The starting design was a nanobody directed at a bacterial peptidase A2 domain-containing protein, and it sat against the target using all three CDRs and a little of its framework. Every gain or loss of binding described here was computed, as was every structure, and none was measured.

Target sequence: MQFIEHDGLIFIPITLGYNSKSYQVTDCILDTGSAGTIIDVDLIGFNPKIPGILKRLHGIGGHQDVVAQQVDFIKIENCRLENILVEFGDLKNSYGIKGILGTNLLRFMNFYLNFNQREIEFFFNE

Starting nanobody: QVQLVESGGGLVQAGDSLRLSCAASGRTSGLIAMGWFRQAPGKERERVASINLINGKTDYADSVKGRFTISRDNAKRTLYLQMNTLKPEDTAVYYCAAARSPYTEYWGQGTQVTVSS

The two are predicted to dock like this:
């Protein structure tokens, strides 16, 4: 698939299954340096009744609360992953991004990056 | 690794202007946001201004809106804070910060700004 590159950041689209609905989340940052995956809460119909863990972040975006919940699935191209913990918080107003895909998700895939053609390929391996 | 070094602090009188600089070095590509924070003695550190490096949007604390301006120079990898109409309540140590993500942030050592009445 094609990816978008901006200042060394790689942006890819995903499909997020949440609360029995499917959402297209464009422009997620692929970040092997992040242990966790976080998605902007306004991109979904957030349901606080789904069991979750409250977590506080402090930083440039100010103090904010995020809620970690298990999602139905995350799909990237042909690769569908289930039982992924995702944090939901205000990324839009604080950072102007839609999401960050971390190693808690990426560890289950292999992928190849071609920067000359701005292409990424995902492989479901073992 | 990103290293941040602030400069431009000092002692000024109320109504004066100062310009703070923050030089970023190391691997500075891939940052998504930068900002200025301040901490007065006995108080919690507060955000003063931030700039989103993806879309260029700025945000300011209410106490500094209209007086402070955040900007950057991509060629020099430098963040600025122009502080106009300074008040004694602006007295604090000012810190530069940069983020790769909400989980990964870098901080400078700070520069003192003191505003006498």
């Amino acid at each position: 698939m094609q990816f978008i590159e901006h200042d060394g950041l790689i942006f890819i689209p995903i499909t997020l299954g949440y609360n029995s609905k499917s959402y297209q989340v464009t422009d997620c940052i692929l970040d092997t340096g992040s242990a966790g995956t976080i998605i902007d809460v306004d991109l979904i119909g957030f349901n606080p009744k789904i069991p979750g863990i409250l977590k506080r972040l402090h930083g440039i975006g100010g103090h904010q609360d995020v809620v970690a919940q298990q999602v139905d699935f995350i799909k990237i191209e042909n690769c569908r992953l289930e039982n992924i913990l995702v944090e939901f918080g205000d990324l839009k107003n604080s950072y102007g991004i839609k999401g960050i895909l971390g190693t808690n998700l990426l560890r289950f895939m292999n992928f190849y990056l071609n920067f000359n053609q701005r292409e990424i390929e995902f492989f479901f391996n073992e | 690794q990103v290293q941040l070094v602030e400069s431009g602090g000092g002692l000024v009188q109320a109504g004066d202007s100062l310009r703070l600089s923050c030089a970023a070095s190391g691997r500075t590509s891939g940052l998504i946001a930068m900002g200025w924070f301040r901490q007065a003695p006995g108080k919690e550190r507060e955000r003063v201004a931030s700039i989103n490096l993806i879309n260029g949007k700025t945000d300011y604390a209410d106490s500094v809106k209209g007086r402070f301006t955040i900007s950057r120079d991509n060629a020099k990898r430098t963040l600025y804070l122009q502080m106009n109409t300074l008040k004694p309540e602006d007295t604090a140590v000012y810190y530069c910060a940069a983020a790769r993500s909400p989980y990964t942030e870098y901080w400078g050592q700070g520069t003192q700004v003191t505003v006498s009445s």

Residues are numbered sequentially along each chain, not by an antibody scheme. The binder's Ile32, Ala33 and Pro102 gathered around target Tyr95, and its Asn52 hydrogen-bonded to that tyrosine's backbone. On another target loop, Ile60 was covered by the binder's Phe37 and Ala97, while Glu105 of CDR3 hydrogen-bonded to both the Ile60 backbone and Tyr95. Also in CDR3, Tyr103 lay against target Ile38 and hydrogen-bonded to Glu87. In CDR1, the backbone of Gly30 bonded to target Asp7. Each variant was compared with its parent, the best design up to that point.

Were the binder to take on S29D and P102L, the predicted result would be a loss of binding. In the parent, Ser29 of CDR1 had only grazed target Asp7, and Pro102 had rested on Tyr95. The variant could not be placed with confidence, so any explanation is an inference: an aspartate might repel Asp7, and removing a proline might loosen CDR3. The starting design stayed as parent.

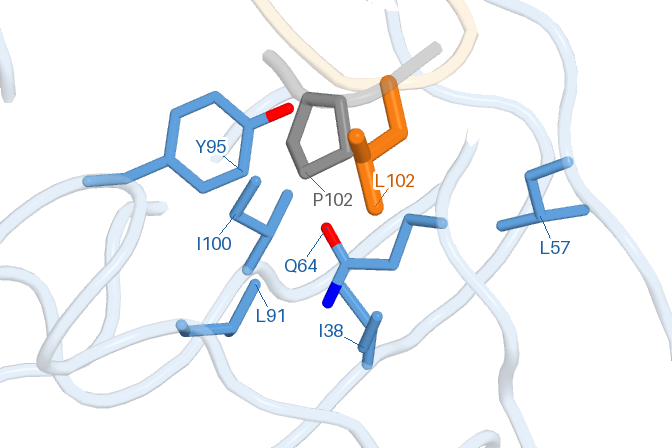
P102L near target Ile38, Leu57, Leu91 and Tyr95, with the old side chain in gray, the new one in orange and target residues in blue. Throughout, dashed lines are the polar contacts of just the one model drawn; some don't hold up in repeat predictions, and the text doesn't count them.

In silico, S29E, I32L, L53V and I54L together left affinity about where it was. Leu32 in CDR1 kept the contact with target Tyr95 and also reached Ile29 and Ile97. In CDR2, Leu54 settled on target Leu9, which the isoleucine had only brushed, and Val53 remained marginal. Glu29 found no lasting partner. The extra hydrophobic packing brought no net gain, and the changes were not kept.

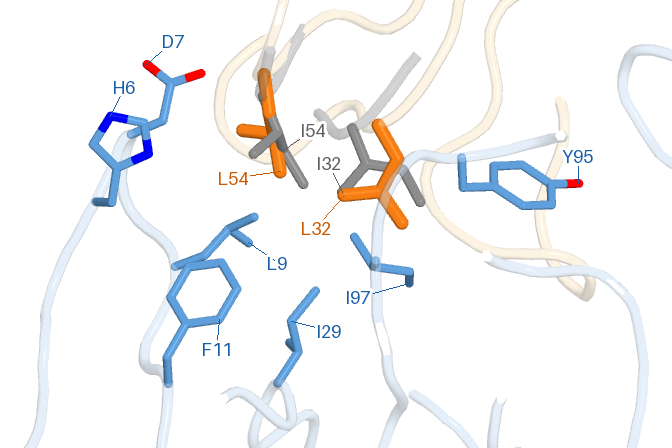
I54L and I32L among target Leu9, Phe11, Ile29, Tyr95 and Ile97.

Versus the parent, the variant carrying S29K, S101F, Y103L and E105W was probably a far weaker binder. No reliable pose emerged. The two serines had contributed little, but leucine could not reproduce the hydrogen bond from Tyr103 to target Glu87, and tryptophan put a bulky ring where Glu105 had bonded to the Ile60 backbone. Disturbing both CDR3 anchors at once may have been too much.

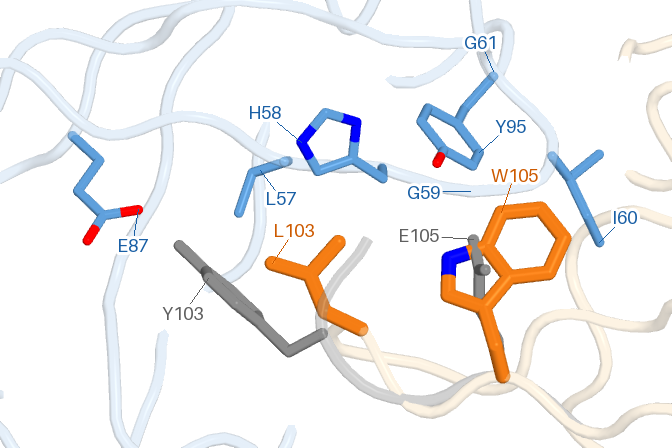
Y103L and E105W, laid onto the parent's pose, beside target Leu57, Ile60, Glu87 and Tyr95.

With N52Q and S101D, the modelled result was a large improvement in binding. Asn52 in CDR2 had bonded only to the backbone of target Tyr95. Glutamine, one methylene longer, hydrogen-bonded to the backbone of Asn93, Ser94 and Gly96 and lay against Ser94 and Tyr95. An amide both donates and accepts hydrogen bonds, which suits a loop with exposed peptide groups. Asp101 looked less comfortable, putting a negative charge near target Asp31 where serine had scarcely made contact, although neighboring Pro102 gained packing on target Ile100. Glutamine seems the likelier source of the gain, but it was not tested alone. This variant became the parent.

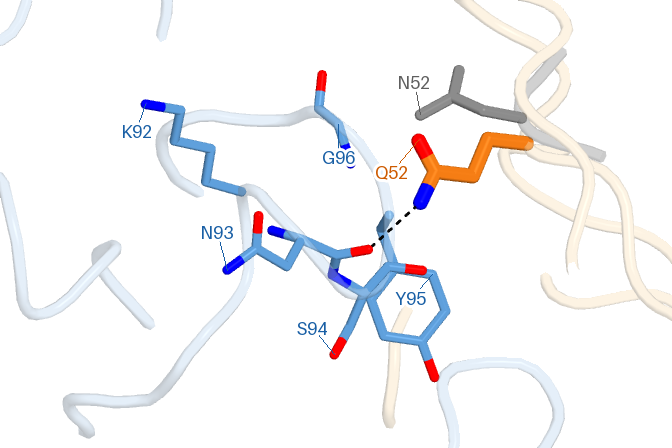
N52Q against the target loop from Lys92 to Gly96.

Computationally, Q52T with Y103K lowered affinity for the target. The shorter threonine still touched target Tyr95 but made none of the glutamine's backbone hydrogen bonds. Lys103 formed a salt bridge with target Glu87 and stayed on Leu57, yet it gave up the tyrosine's packing on Ile38 and came close to the like charge of Lys55. Binder Arg72 also picked up a salt bridge with target Asp7. The new ion pairs apparently did not repay what was lost, and the parent stood.

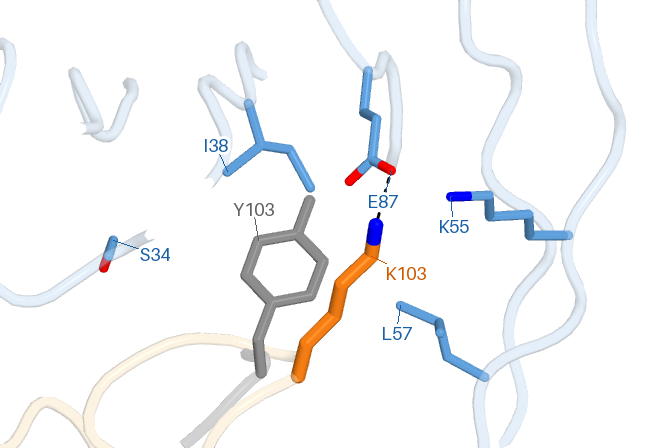
Y103K among target Ile38, Lys55, Leu57 and Glu87.

Next to the parent, the G30S and P102L variant was predicted to bind much more weakly. Ser30 lost the backbone hydrogen bond to target Asp7 and only skimmed Leu9. Leu102 kept target Tyr95 and traded Ile100 for Ile38, Leu57 and Leu91, while binder Arg100 gained a salt bridge with Asp31. Against that, binder Ala33 came off target Ile60 and Ile54 came off Leu9. The leucine's broader contact may have come at the price of how the other loops were seated.

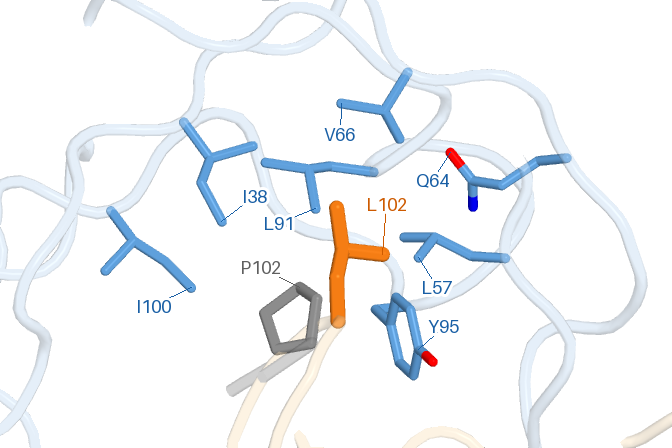
P102L with target Ile38, Leu57, Leu91, Tyr95 and Ile100.

Giving the binder L31E, G35H, K57H and P102V led to a large predicted loss of binding. The model found no convincing pose. Of the original residues, only Pro102 had been firmly engaged, on target Tyr95 and Ile100. Leu31 had no stable contact, and Gly35 and Lys57 lay just within reach of target Ile60 and Asn93, respectively. Losing the proline or crowding Ile60 with a histidine could each have contributed.

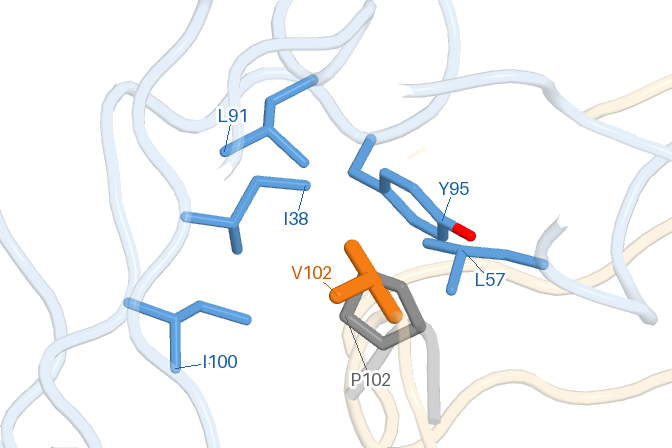
P102V near target Ile38, Leu91, Tyr95 and Ile100.

In the calculations, G30D, I54L, A97T and D101Y sharply lowered affinity. This variant also lacked a trustworthy pose. Tyrosine removed the like-charge pairing with target Asp31 but added considerable bulk. Asp30 brought an acid to a position that had bonded to target Asp7, and Thr97 put a polar, branched group where alanine had met Ile60. The conservative exchange at 54, over target Leu9, had been tolerated earlier and was the least obvious suspect.

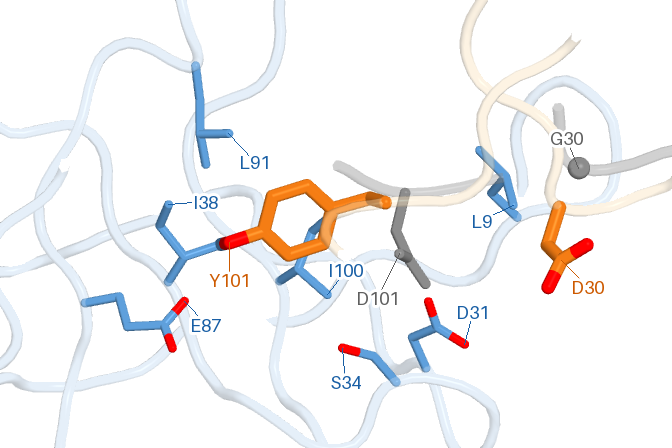
D101Y and G30D, with target Leu9, Asp31, Ser34 and Ile100.

Compared with the parent, the D101T and E105S variant was probably an equally good binder. Threonine relieved the charge conflict with target Asp31 and packed on Ile100, whereas Ser105 lost the glutamate's hydrogen bond to the Ile60 backbone. Elsewhere, binder Ala99 closed onto target Ile60 and Ser29 onto Asp7, while Ile54 left Leu9. Gains and losses may have cancelled, but Glu105 was evidently dispensable in this combination. The parent was retained.

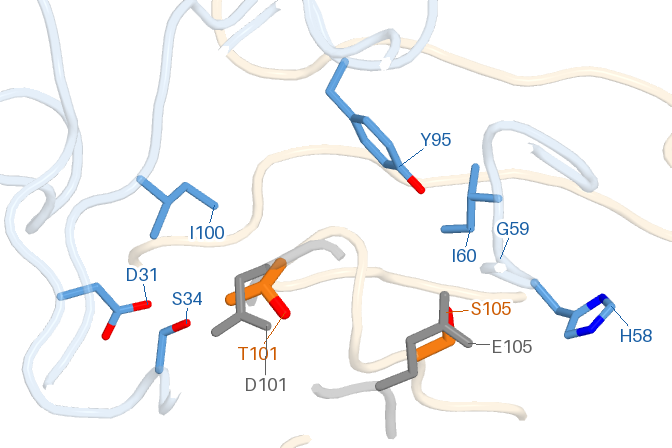
D101T and E105S, with target Asp31, Gly59, Ile60 and Ile100.

Were the binder to adopt S29I, I54L, D101K and P102W, a large loss of binding would be expected. The contacts alone did not explain this. Lys101 turned the repulsion with target Asp31 into a salt bridge and bonded to the Gly33 backbone. Trp102 spread across a patch including target Ile38, Leu57, Val66, Leu91 and Tyr95. Binder Ile29 reached target Gly8, and Leu54 added His6 and Asp7 to its contact with Leu9. Replacing the proline may have carried a conformational cost that contacts do not reveal.

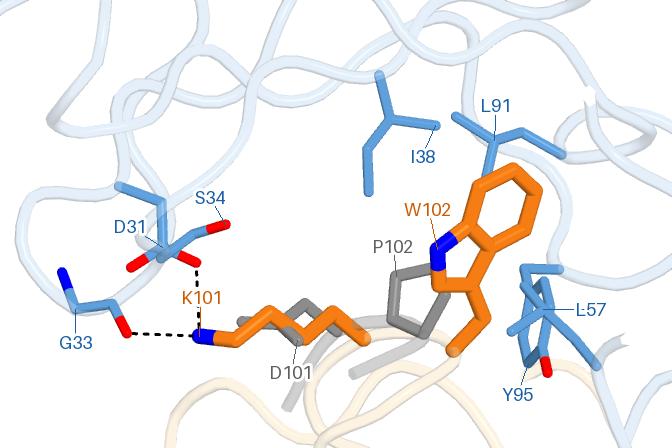
P102W and D101K among target Asp31, Gly33, Ile38, Leu57, Leu91 and Tyr95.

In silico, G30S, L31F, I32R and G35R greatly reduced affinity. The binder could no longer be placed reliably. All of these changes fell in CDR1, where Gly30 had bonded to target Asp7, Leu31 had been disengaged, Ile32 had rested on Tyr95 and Gly35 had lain at the edge of Ile60. Long, charged arginines were plausibly a poor match for those last two, largely nonpolar, surfaces.

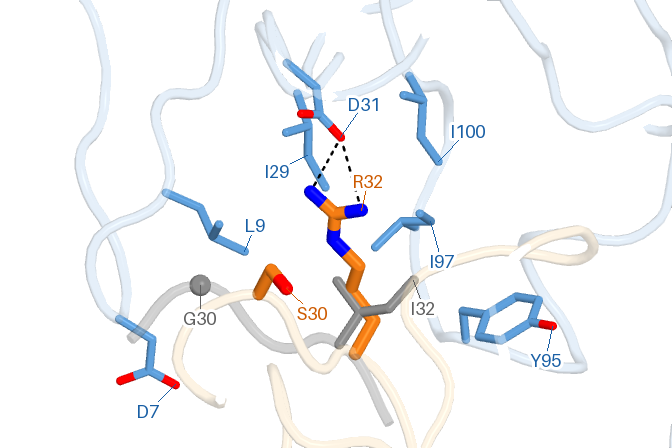
I32R and G30S near target Asp7, Leu9, Ile29, Tyr95 and Ile97.

Against the parent, the variant with G30N, I54K, A99V and E105I was likely a much weaker binder. Its pose was too uncertain to read. Lysine replaced a hydrophobic partner of target Leu9, Asn30 altered the glycine that had bonded to Asp7, and isoleucine could not make Glu105's side-chain hydrogen bond. Since serine had been tolerated at 105, that bond alone seems an insufficient explanation. The branched Val99 and Ile105 may instead have crowded target Ile60.

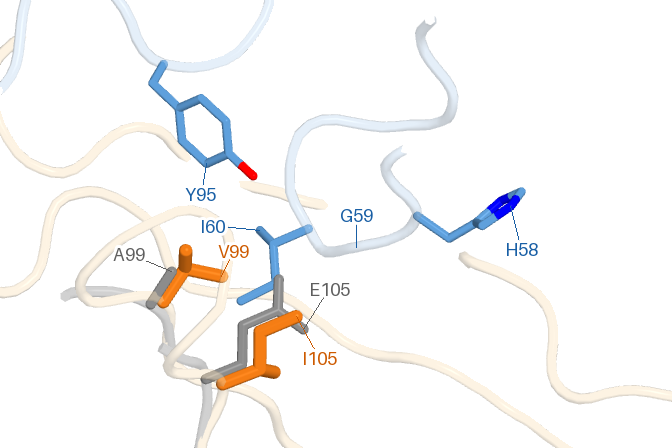
E105I and A99V, laid onto the parent's pose, beside target Gly59, Ile60 and Tyr95.

With A97L and P102I, the computed result was a loss of binding. Leu97 sat on target Ile60 just as alanine had, gaining no new partner for its size. Ile102 kept target Tyr95 and exchanged Ile100 for Ile38, Leu57 and Leu91, while binder Ile54 slipped off Leu9. As before, wider hydrophobic contact at 102 came with a worse prediction, which suggests that the proline mattered for the shape of CDR3.

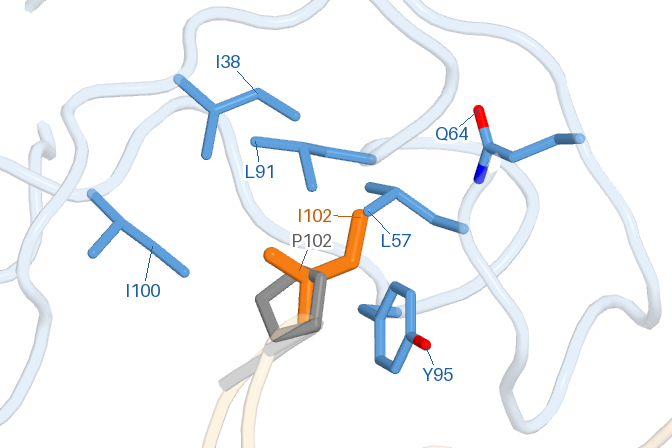
P102I among target Ile38, Leu57, Leu91, Tyr95 and Ile100.

By prediction, A98D with D101E cut affinity severely. No dependable pose was obtained. Ala98 had lain at the margin of target Ile60, an unpromising place for a carboxylate, and glutamate kept the negative charge near target Asp31 on a longer arm. Either could have unsettled CDR3, and the parent again stood.

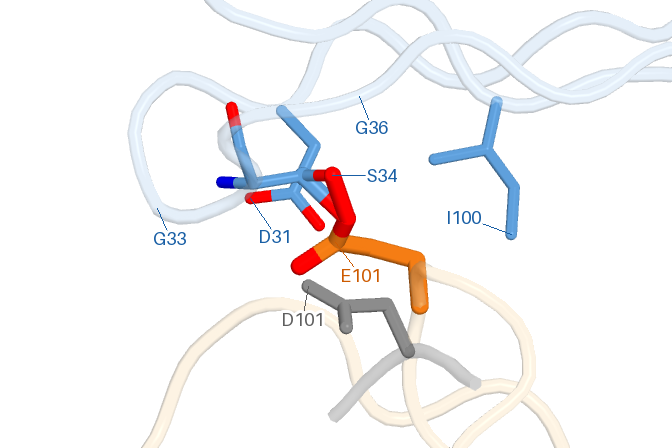
D101E near target Asp31, Gly33, Ser34 and Ile100.

Versus the parent, the variant with G30F, I54L, A98G and Y103F was probably the stronger binder. Without a hydroxyl, Phe103 lost the hydrogen bond to target Glu87, but it still packed on Ile38, Leu57 and Glu87 and now also met Lys55 and Val66. That patch seems to have valued the ring more than the hydroxyl. Leu54 touched target Asp7 as well as Leu9, and Gly98, like the alanine, scarcely reached Ile60. Phe30 gave up the backbone bond to Asp7, so that bond was not essential. Binder Arg100 now formed a salt bridge with target Asp31, while Asp101 escaped that charge and hydrogen-bonded to Ser34, although Ala33 left Ile60 and Pro102 left Ile100. No single change can claim the gain, and all were carried forward.

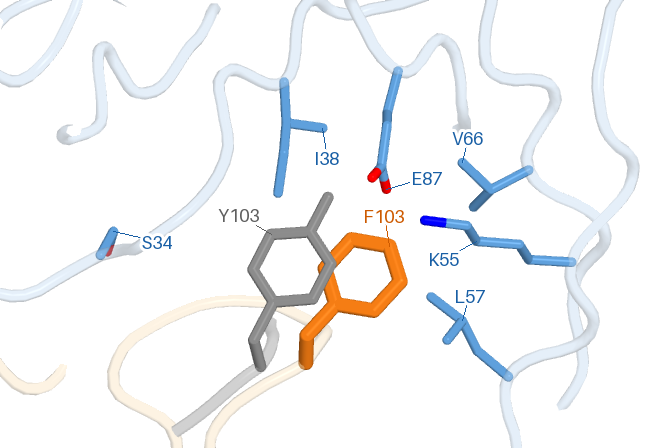
Y103F among target Ile38, Lys55, Leu57, Val66 and Glu87.

That variant was the best of the run. It combined N52Q and S101D with G30F, I54L, A98G and Y103F, had a confidently modelled interface, and was predicted to bind far better than the starting design.

Final nanobody: QVQLVESGGGLVQAGDSLRLSCAASGRTSFLIAMGWFRQAPGKERERVASIQLLNGKTDYADSVKGRFTISRDNAKRTLYLQMNTLKPEDTAVYYCAGARDPFTEYWGQGTQVTVSS

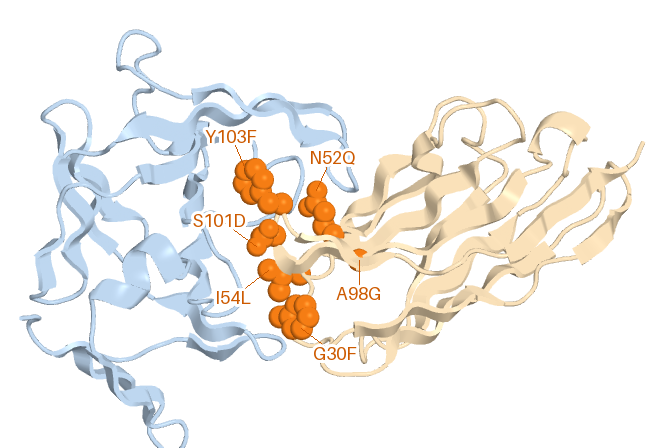
The whole final complex, with the target in pale blue, the binder in pale orange and side chains that differ from the start as orange spheres.

For this target, the predictions favor a binder that encloses Tyr95 with compact nonpolar residues at 32, 33 and 102 and meets the surrounding loop backbone with glutamine at 52. They favor an aromatic ring at 103 over target Ile38, Leu57 and Val66, and an aliphatic side chain at 54 for Leu9. Target Ile60 was best served by the binder's Phe37 and small residues at 97 to 99, with Arg47 and Glu105 bonding to its backbone, although serine was tolerated at 105. Near target Asp31 and Ser34, the preferred arrangement was Arg100 beside a short polar residue at 101.

The predictions argue against replacing Pro102, since every variant that did so fared worse, though always alongside other changes. With the same caveat, they discourage bulk at 35, 101 and 105, charges against the nonpolar patches, and giving up the ring at 103 for a salt bridge.